Student: What is the target, and where on it does the binder sit?

Tutor: It is the large ribosomal subunit protein uL10 from Dictyoglomus thermophilum. The site spans helices, strands and loops, and mixes hydrophobic side chains with glutamates. Each effect we discuss comes from comparing how modelled interfaces score, so structures and outcomes alike are computed rather than measured.

Student: The target sequence is: MPKPEKVQKVEELYQKMLNANALIFTEFKGLSVADLTQLRGKIRPLNAEYRVVKNTLALLAIRKIYPDKDLEKFFVGPTAITYCYGDPFGVLKALVDYAKEHELLKFKGGIIEGEVYSADEVKELAKLPPKEVLLSQVVGAISAPLSSLVWSLKWPVNKLVWTLDAIAKEKEKISINQ

The starting design, a three-helix minibinder of 68 residues, is: SDEEMIESILRLGRRLRRAERAGASGSEIRSLQKMIHLGARYLPPDAARRFMRRFEREDREDRRRQNQ

Predicted structure:
């Protein structure tokens, strides 16, 4: 049986991962404590947290949330997780900007809104504009399930008709009230 | 800022159509589609509808050019 300390550490990681909208995986090898402290200071105002993790414990926690995702590749070598509790694009931009000045910070990839992204994809997503984020420690979901259905891959005719039907129902509602 | 996001996602859409014309790999196509979908999820409903209309218009115009 695992030691009680390890069980509690896995549970702590699990709760952070569950509450996060995005998890960004980075390699921190060669970065000083001062470098990491500076990075933490840059992202804390963006409702995010940077933590060095033990790979085996982090894998145990993340598999509880994403059992069907291929995530082992992110937990090879020294790993840190950036937990994004709000808008991930602002945090990604801050991480990419930091990496320009600190070459030893390298991206491994991430999970954003339940989808796995490569290191290159994470860097591309950093180019999207950030949204304004409140400085409270509030766990927030920004997306709605129905909106993700509307924006599925390759807008097929069926989904276009479904979207237009939703608009028509709104117009019908207005007509009935007249 | 919603308009800034719409413009950014539309640029990804143009990249997607260019990649399709160039015969890019399925993984590159799926990568662009994932990023477009993610960006659109952060639009409020009115901005999402504006984005969708512009995206569909550009897609129709691109298909028209390919058929000529």
């Amino acid at each position: 049986m695992p030691k009680p300390e390890k069980v509690q550490k896995v549970e702590e990681l699990y709760q952070k991962m569950l509450n996060a909208n995005a998890l960004i995986f980075t390699e921190f090898k060669g970065l000083s404590v001062a470098d990491l402290t500076q990075l933490r200071g840059k992202i804390r105002p963006l409702n995010a947290e940077y933590r060095v993790v033990k790979n085996t414990l982090a894998l145990l926690a993340i598999r509880k949330i994403y059992p069907d995702k291929d995530l082992e590749k992110f937990f090879v070598g020294p790993t840190a997780i950036t937990y994004c509790y709000g808008d991930p694009f602002g945090v990604l931009k801050a991480l990419v900007d930091y990496a320009k000045e600190h070459e030893l910070l390298k991206f491994k990839g991430g999970i954003i809104e339940g989808e796995v992204y490569s290191a290159d994809e994470v860097k591309e997503l950093a180019k999207l504009p950030p949204k304004e984020v409140l400085l409270s420690q509030v766990v927030g979901a920004i997306s709605a399930p129905l909106s993700s259905l509307v924006w599925s891959l390759k807008w097929p005719v069926n989904k276009l008709v479904w979207t237009l039907d939703a608009i028509a129902k709104e117009k019908e509602k207005i007509s009935i009230n007249q | 800022s919603d308009e800034e996001m719409i413009e950014s996602i539309l640029r990804l859409g143009r990249r997607l159509r260019r990649a399709e014309r160039a015969g890019a790999s399925g993984s590159e196509i799926r990568s662009l589609q994932k990023m477009i979908h993610l960006g659109a999820r952060y639009l409020p409903p009115d901005a999402a509808r504006r984005f969708m209309r512009r995206f569909e218009r550009e897609d129709r115009e691109d298909r028209r050019r390919q058929n000529q």

How do they meet?

Tutor: Any residue numbered above 68 is the target's, and every edit is in the binder. In helix 1, Met5 rests against the target's Phe89, Leu128 and Pro129, and Arg15 pairs with Glu124. Helix 2 brings Ser31 and Lys34 to Glu121, Met35 and Leu38 to Leu125, and Arg41 and Tyr42 to Glu113. In helix 3, Phe51 meets Trp151. This design is our first parent sequence.

Student: What happens with isoleucine in place of both Ser1 and Glu4, and phenylalanine in place of Leu38?

Tutor: The design is far inferior by the score, and the model cannot place it reliably. Ser1 only grazes the target and Glu4 lies against Pro129, but Leu38 nestles among Phe89, Ile112, Glu113 and Leu125. A rigid ring may not fit there, though the edits are not tested separately.

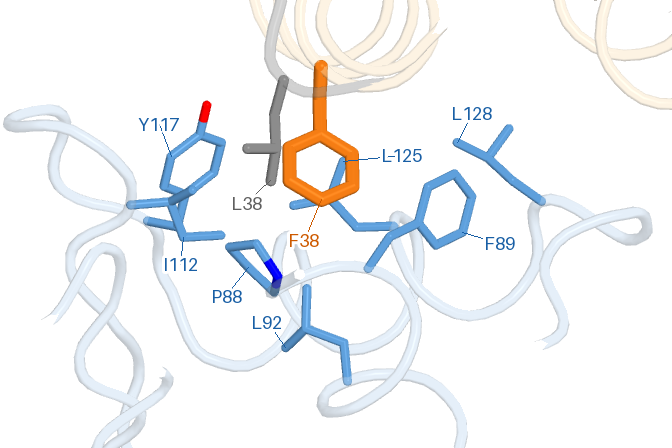
Phenylalanine in place of Leu38 near the target's Phe89, Ile112 and Leu125, with the old side chain gray, the new one orange and target residues blue. Here and below, any dashes link polar atoms that lie close in one sampled model; the text goes by what most predictions agree on, which may be fewer bonds.

Student: How about isoleucine in place of Leu12, glutamate in place of Arg41 and tyrosine in place of Arg49?

Tutor: By the model, it is less likely to bind. Ile12 brushes Leu128 just as leucine does, and Tyr49 finds Ala168 as the binder moves. Glu41 lies against Ser147, and the arginine's salt bridge to Glu113 is gone. Reversing the charge near that glutamate is a plausible cause.

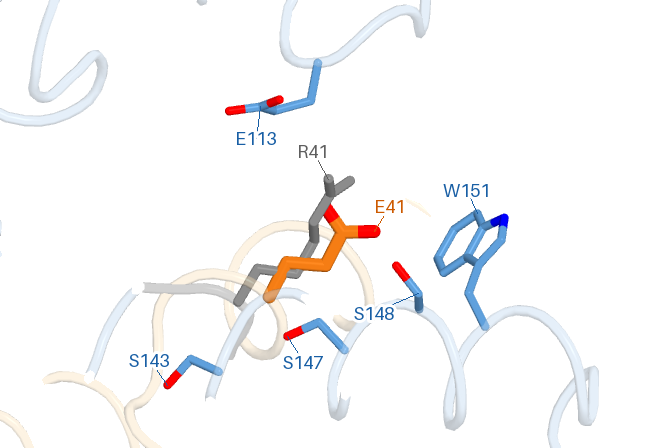
Glutamate in place of Arg41, with the target's Glu113, Ser143 and Ser147.

Student: And alanine in place of Met5, proline in place of Leu12 and leucine in place of Gln33?

Tutor: That is much inferior by the score, with no dependable binding arrangement. Alanine is too short to cover Phe89, Leu128 and Pro129 as Met5 does, and proline may disrupt helix 1. Either could be responsible, while Gln33 has little contact to lose.

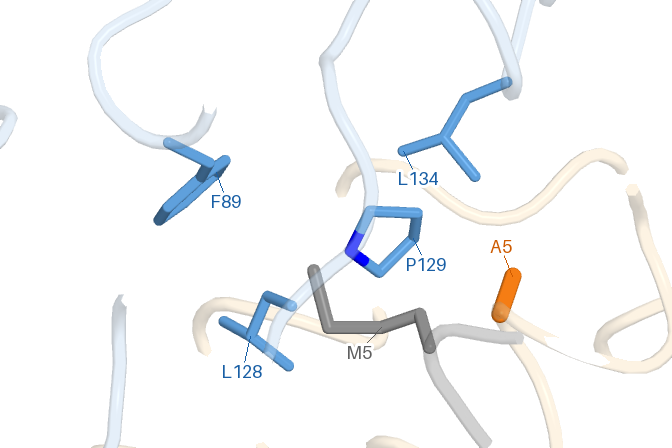
Alanine in place of Met5, with the target's Phe89, Leu128 and Pro129.

Student: What about methionine in place of Gln33, asparagine in place of Gly39 and leucine in place of Phe51?

Tutor: The model makes binding far less likely and leaves the binder's position uncertain. Gly39 sits just at the edge of Phe89 and Leu128, where a side chain might crowd the interface, and Phe51 gives up the ring that meets Trp151. We cannot single out either edit.

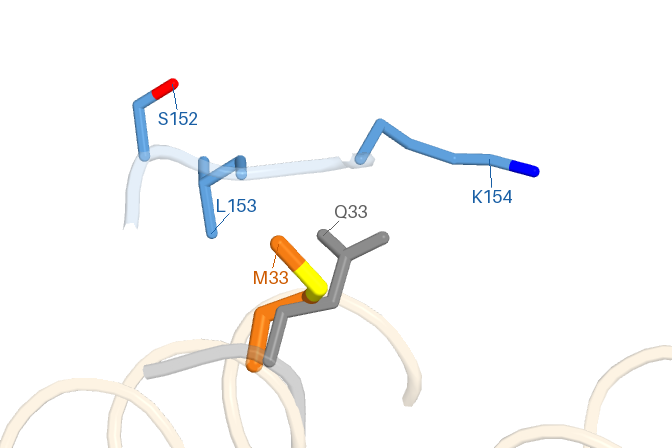
Methionine in place of Gln33, laid onto the parent's pose near the target's Leu153 and Lys154.

Student: What does phenylalanine in place of His37 do alone?

Tutor: It is about level with the parent sequence by the score. His37 touches Ser148 and Trp151, whereas Phe37 reaches Trp151, Leu160, Thr163 and Leu164. The added hydrophobic contact brings no clear benefit, so the edit is not kept.

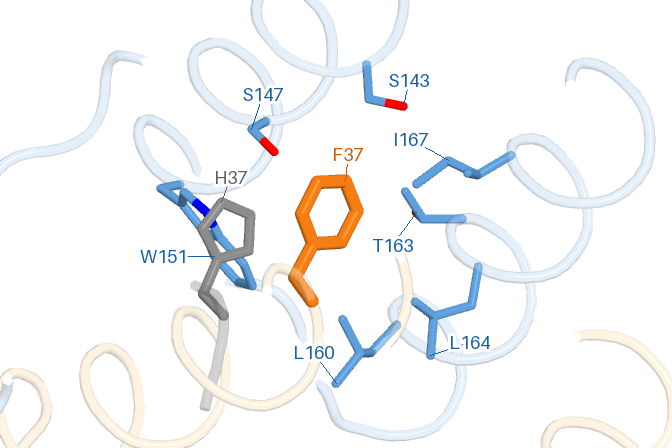
Phenylalanine in place of His37, with the target's Trp151, Leu160, Thr163 and Leu164.

Student: Suppose we have glutamine in place of Glu4, glutamate in place of Gln33 and tryptophan in place of Tyr42?

Tutor: The result is inferior by the score. Gln4 stays on Pro129 and Glu33 meets Val157. Trp42 retains the tyrosine's hydrogen bonds to Glu113 and Lys131 and its contact with Pro88 and Phe89, and adds Asp87. But the binder shifts, and His37 trades Trp151 for Leu160. The larger ring may force that adjustment, though the contacts do not settle it.

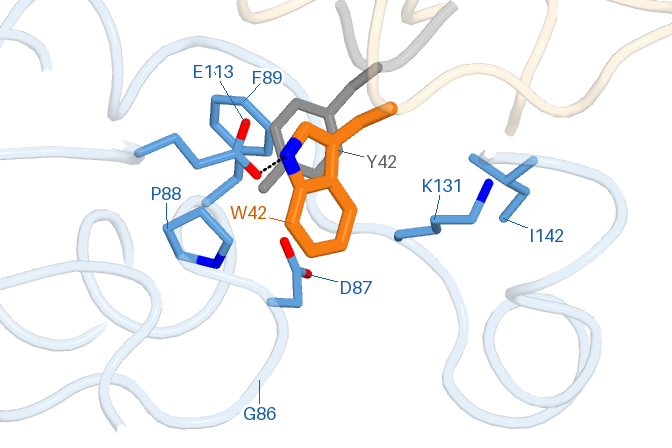
Tryptophan in place of Tyr42, with the target's Pro88, Phe89, Glu113 and Lys131.

Student: How does it fare with methionine in place of Leu38, phenylalanine in place of Ala40 and valine in place of Phe55?

Tutor: It is less likely to bind, by the model. Met38 keeps the leucine's partners and adds Tyr117, and Phe40 reaches Leu164 where alanine skims Trp151. Those gains do not explain a decline. Position 55 stays off the target, so shrinking it may instead loosen the binder's own core.

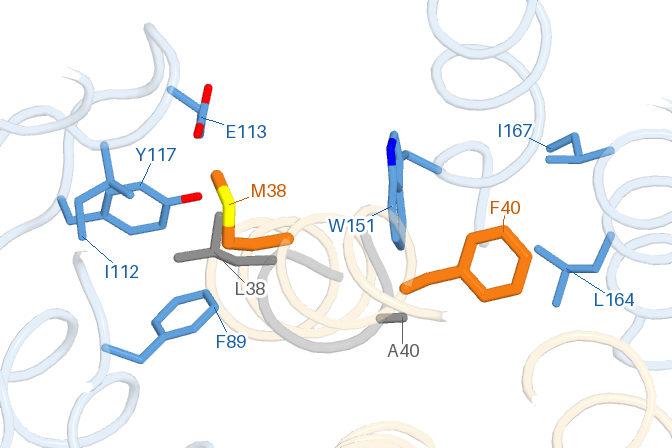
Methionine in place of Leu38 and phenylalanine in place of Ala40, with the target's Phe89, Ile112, Tyr117 and Leu164.

Student: And glutamate in place of Gln33 by itself?

Tutor: The score is essentially unchanged. As the binder shifts, a faint contact with Leu153 and Lys154 becomes a faint one with Pro156. This suggests that the earlier design containing Glu33 suffers from its other edits. The starting design remains the parent sequence.

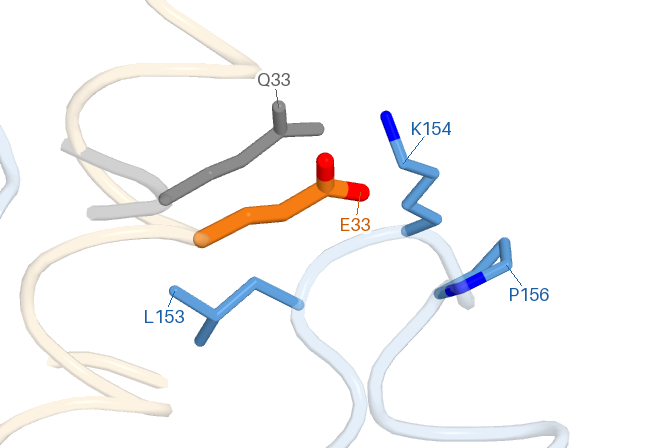
Glutamate in place of Gln33, with the target's Leu153, Lys154 and Pro156.

Student: What of tryptophan in place of Leu12, glutamine in place of His37 and lysine in place of Asp59?

Tutor: This design is superior by the score and becomes the parent sequence, with all three edits. Leu12 hardly reaches Leu128, but Trp12 spreads over Glu124, Leu125 and Leu128 and hydrogen bonds to Glu124. A broad ring with an NH donor suits hydrophobic surface bordered by an acid. Gln37 loses the histidine's contacts and position 59 stays clear of the target, so tryptophan is the likeliest contributor, although it is not isolated.

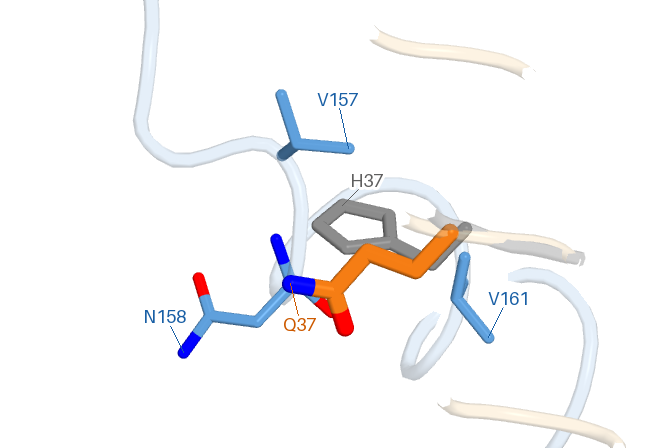
Glutamine in place of His37 near the target's Val157, Asn158 and Val161, with the old binder laid onto the new pose.

Student: Now alanine in place of Ile9, tyrosine in place of Glu20 and methionine in place of Arg64?

Tutor: It is far less likely to bind, by the model, which finds no trustworthy placement. Ile9 only brushes Leu128 and the others make no lasting contact, so the interface offers little explanation. Perhaps Ile9 helps hold the helices together.

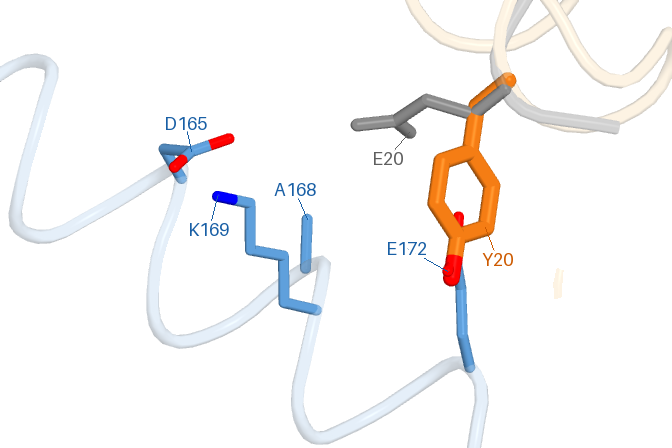
Tyrosine in place of Glu20, laid onto the parent's pose near the target's Asp165, Lys169 and Glu172.

Student: Does serine in place of Pro45, in helix 3, change anything?

Tutor: By the score, it is comparable to the parent sequence. The binder moves, but neither residue engages the target. Proline stays.

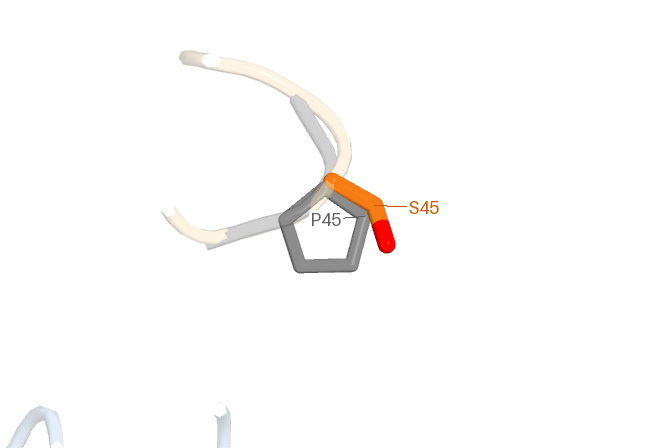
Serine in place of Pro45, with the old binder laid onto the new pose and no target residue close enough to draw.

Student: What about glutamate in place of Tyr42?

Tutor: That single edit makes the design far inferior by the score, and no reliable complex emerges. Tyr42 lays its ring against Pro88 and Phe89 and hydrogen bonds to Glu113, with a backbone hydrogen bond to Lys131. Glutamate removes the ring and brings a negative charge near Glu113, probably costing packing and adding repulsion.

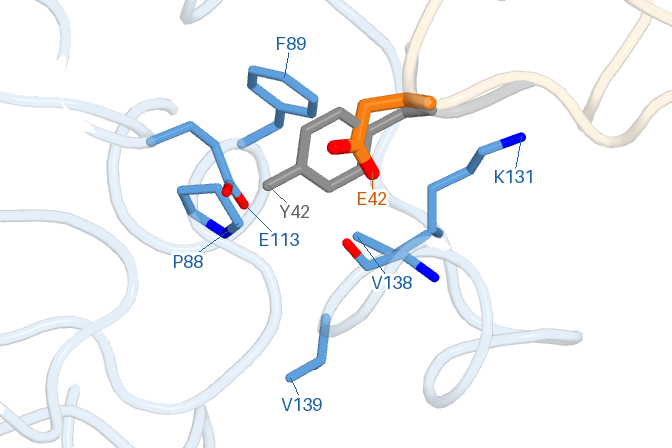
Glutamate in place of Tyr42, laid onto the parent's pose near the target's Pro88, Phe89 and Glu113.

Student: And histidine in place of Arg15, tyrosine in place of Gln33 and phenylalanine in place of Arg49?

Tutor: The model rates it less likely to bind. His15 loses the arginine's salt bridge to Glu124, probably being too short and mostly uncharged. Tyr33 newly reaches Trp162 and Ala166, and Phe49 remains off the target. The repositioned binder gains other contacts with Trp151 and Trp162, but these apparently do not compensate.

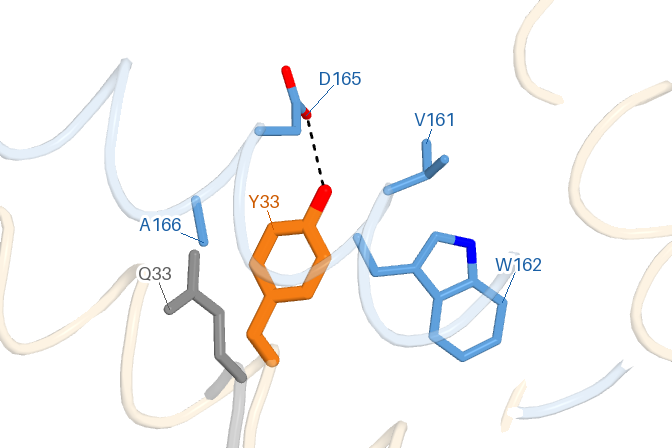
Tyrosine in place of Gln33, with the target's Trp162 and Ala166.

Student: What follows from alanine in place of Met35, phenylalanine in place of Tyr42 and glutamate in place of Arg64?

Tutor: The design is greatly inferior by the score, with no convincing position on the target. Met35 normally lies across Glu121, Glu124 and Leu125, which alanine can hardly span. Phe42 keeps a ring but lacks the hydroxyl to bond with Glu113. Both losses could matter, while Arg64 lies outside the interface.

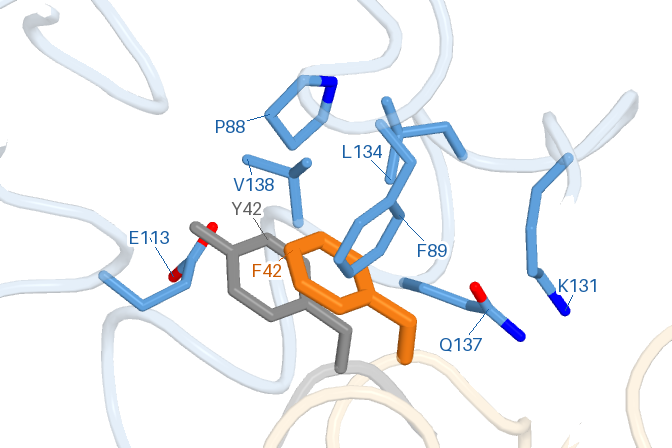
Phenylalanine in place of Tyr42, with the target's Pro88, Phe89 and Glu113.

Student: How about phenylalanine in place of Asp2, glutamine in place of Ser8 and asparagine in place of Lys59?

Tutor: It is about as likely to bind as the parent sequence, by the model, and is not kept. Gln8 settles against Lys127 and Leu128, which serine only skims, and Asn59 grazes Val157. However, Phe2 exchanges a salt bridge with Lys131 for contact with Glu132, Met5 leaves Phe89 and Leu128, and Glu4 nears the like-charged Glu132. Gains and losses may cancel.

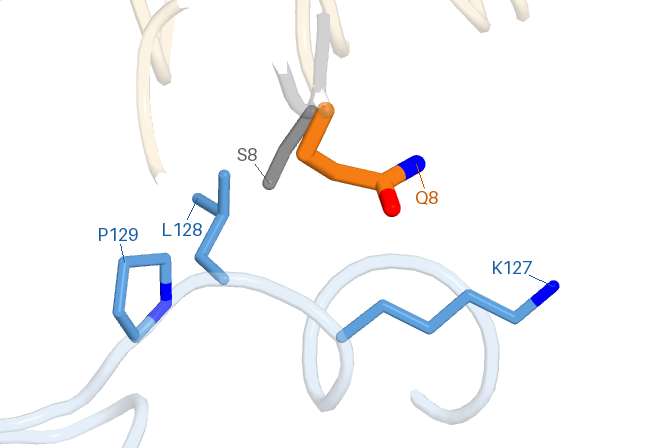
Glutamine in place of Ser8, with the target's Lys127, Leu128 and Pro129.

Student: And phenylalanine in place of Ser8, threonine in place of Gln37 and isoleucine in place of Arg41?

Tutor: By the score, this one is inferior. Phe8 reaches Lys127 and Leu128 and Thr37 meets Trp151, but Ile41 only grazes Leu164 and cannot form the salt bridge to Glu113. Both designs that replace Arg41 decline, which points to that pairing, though each carries other edits.

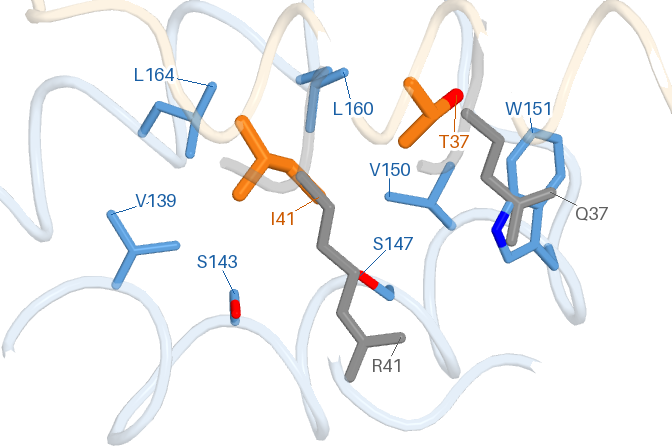
Isoleucine in place of Arg41 and threonine in place of Gln37, with the target's Ser147, Trp151 and Leu164.

Student: What does glutamine in place of Ser8 do on its own?

Tutor: The design is more likely to bind, by the model, and becomes the parent sequence. Glutamine's extra length appears to turn a glancing touch into real packing against Lys127 and Leu128, while its polar tip suits an exposed edge. Here the credit is clear, and it suggests that Phe2 or Asn59 offsets the gain in the earlier combination.

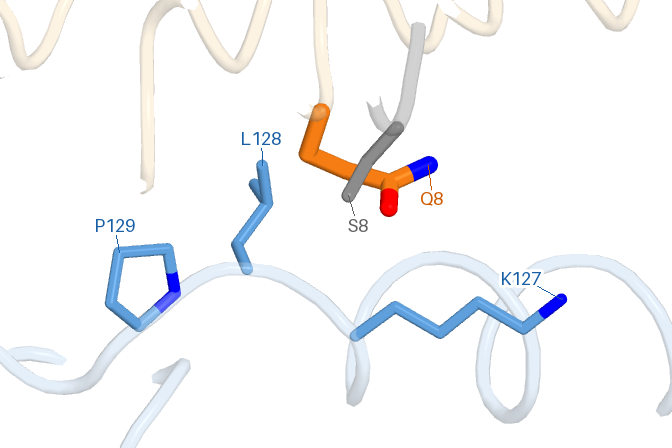
Glutamine in place of Ser8 as a single edit, with the target's Lys127, Leu128 and Pro129.

Student: What about aspartate in place of Glu3, leucine in place of Ile9 and threonine in place of Arg17?

Tutor: It is superior by the score, and all three edits are kept. Positions 3 and 17 stay off the target, and Leu9 brushes Leu128 as isoleucine does, so their own contacts do not explain it. The binder resettles and its Met52 gains contact with Trp155, suggesting an indirect effect.

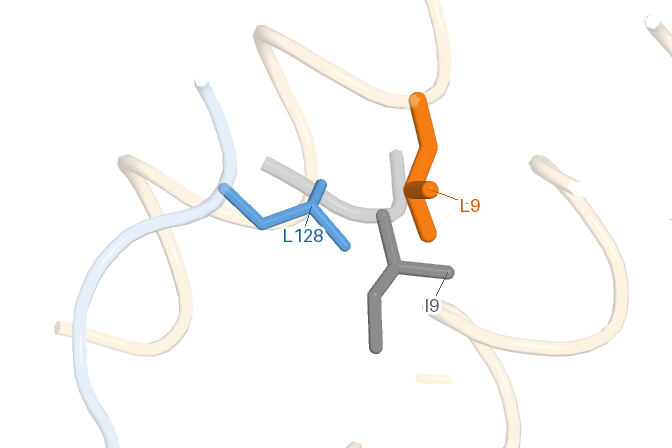
Leucine in place of Ile9, with the target's Leu128.

Student: Which design is best overall?

Tutor: That last one, which is far superior to the start by the score and has a confidently predicted interface. It carries Asp3, Gln8, Leu9, Trp12, Thr17, Gln37 and Lys59.

Its sequence is: SDDEMIEQLLRWGRRLTRAERAGASGSEIRSLQKMIQLGARYLPPDAARRFMRRFEREKREDRRRQNQ

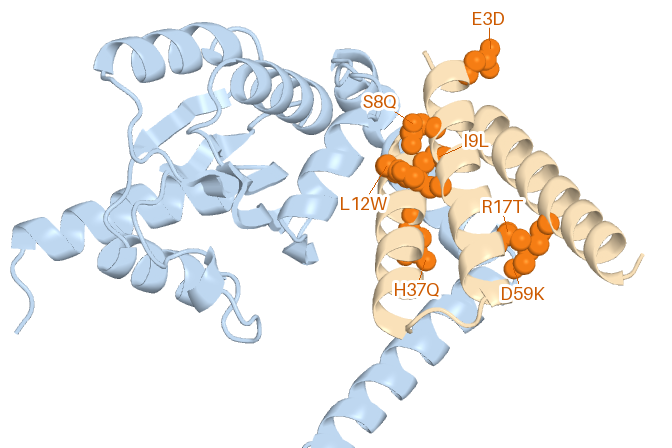
The final complex, with the target pale blue, the binder pale orange and side chains that differ from the start as orange spheres.

Student: So what does this target want from a binder?

Tutor: The predictions favor hydrophobic side chains at binder positions 5, 35 and 38, covering the target's Phe89, Ile112, Leu125 and Leu128. They favor rings that also hydrogen bond, Tyr42 to Glu113 and Trp12 to Glu124, and glutamine at position 8 against Lys127 and Leu128. Around these, Arg15, Lys34 and Arg41 pair with Glu124, Glu121 and Glu113, Asp2 pairs with Lys131, and Ala48 and Met52 rest on Trp151.

They argue most directly against glutamate at position 42. Combined edits also caution against removing Arg15 or Arg41, shrinking Met5 or Met35, enlarging Leu38 or putting proline within helix 1. Extra hydrophobic contact toward the target's Leu160 to Ala168 brings no predicted gain in these designs.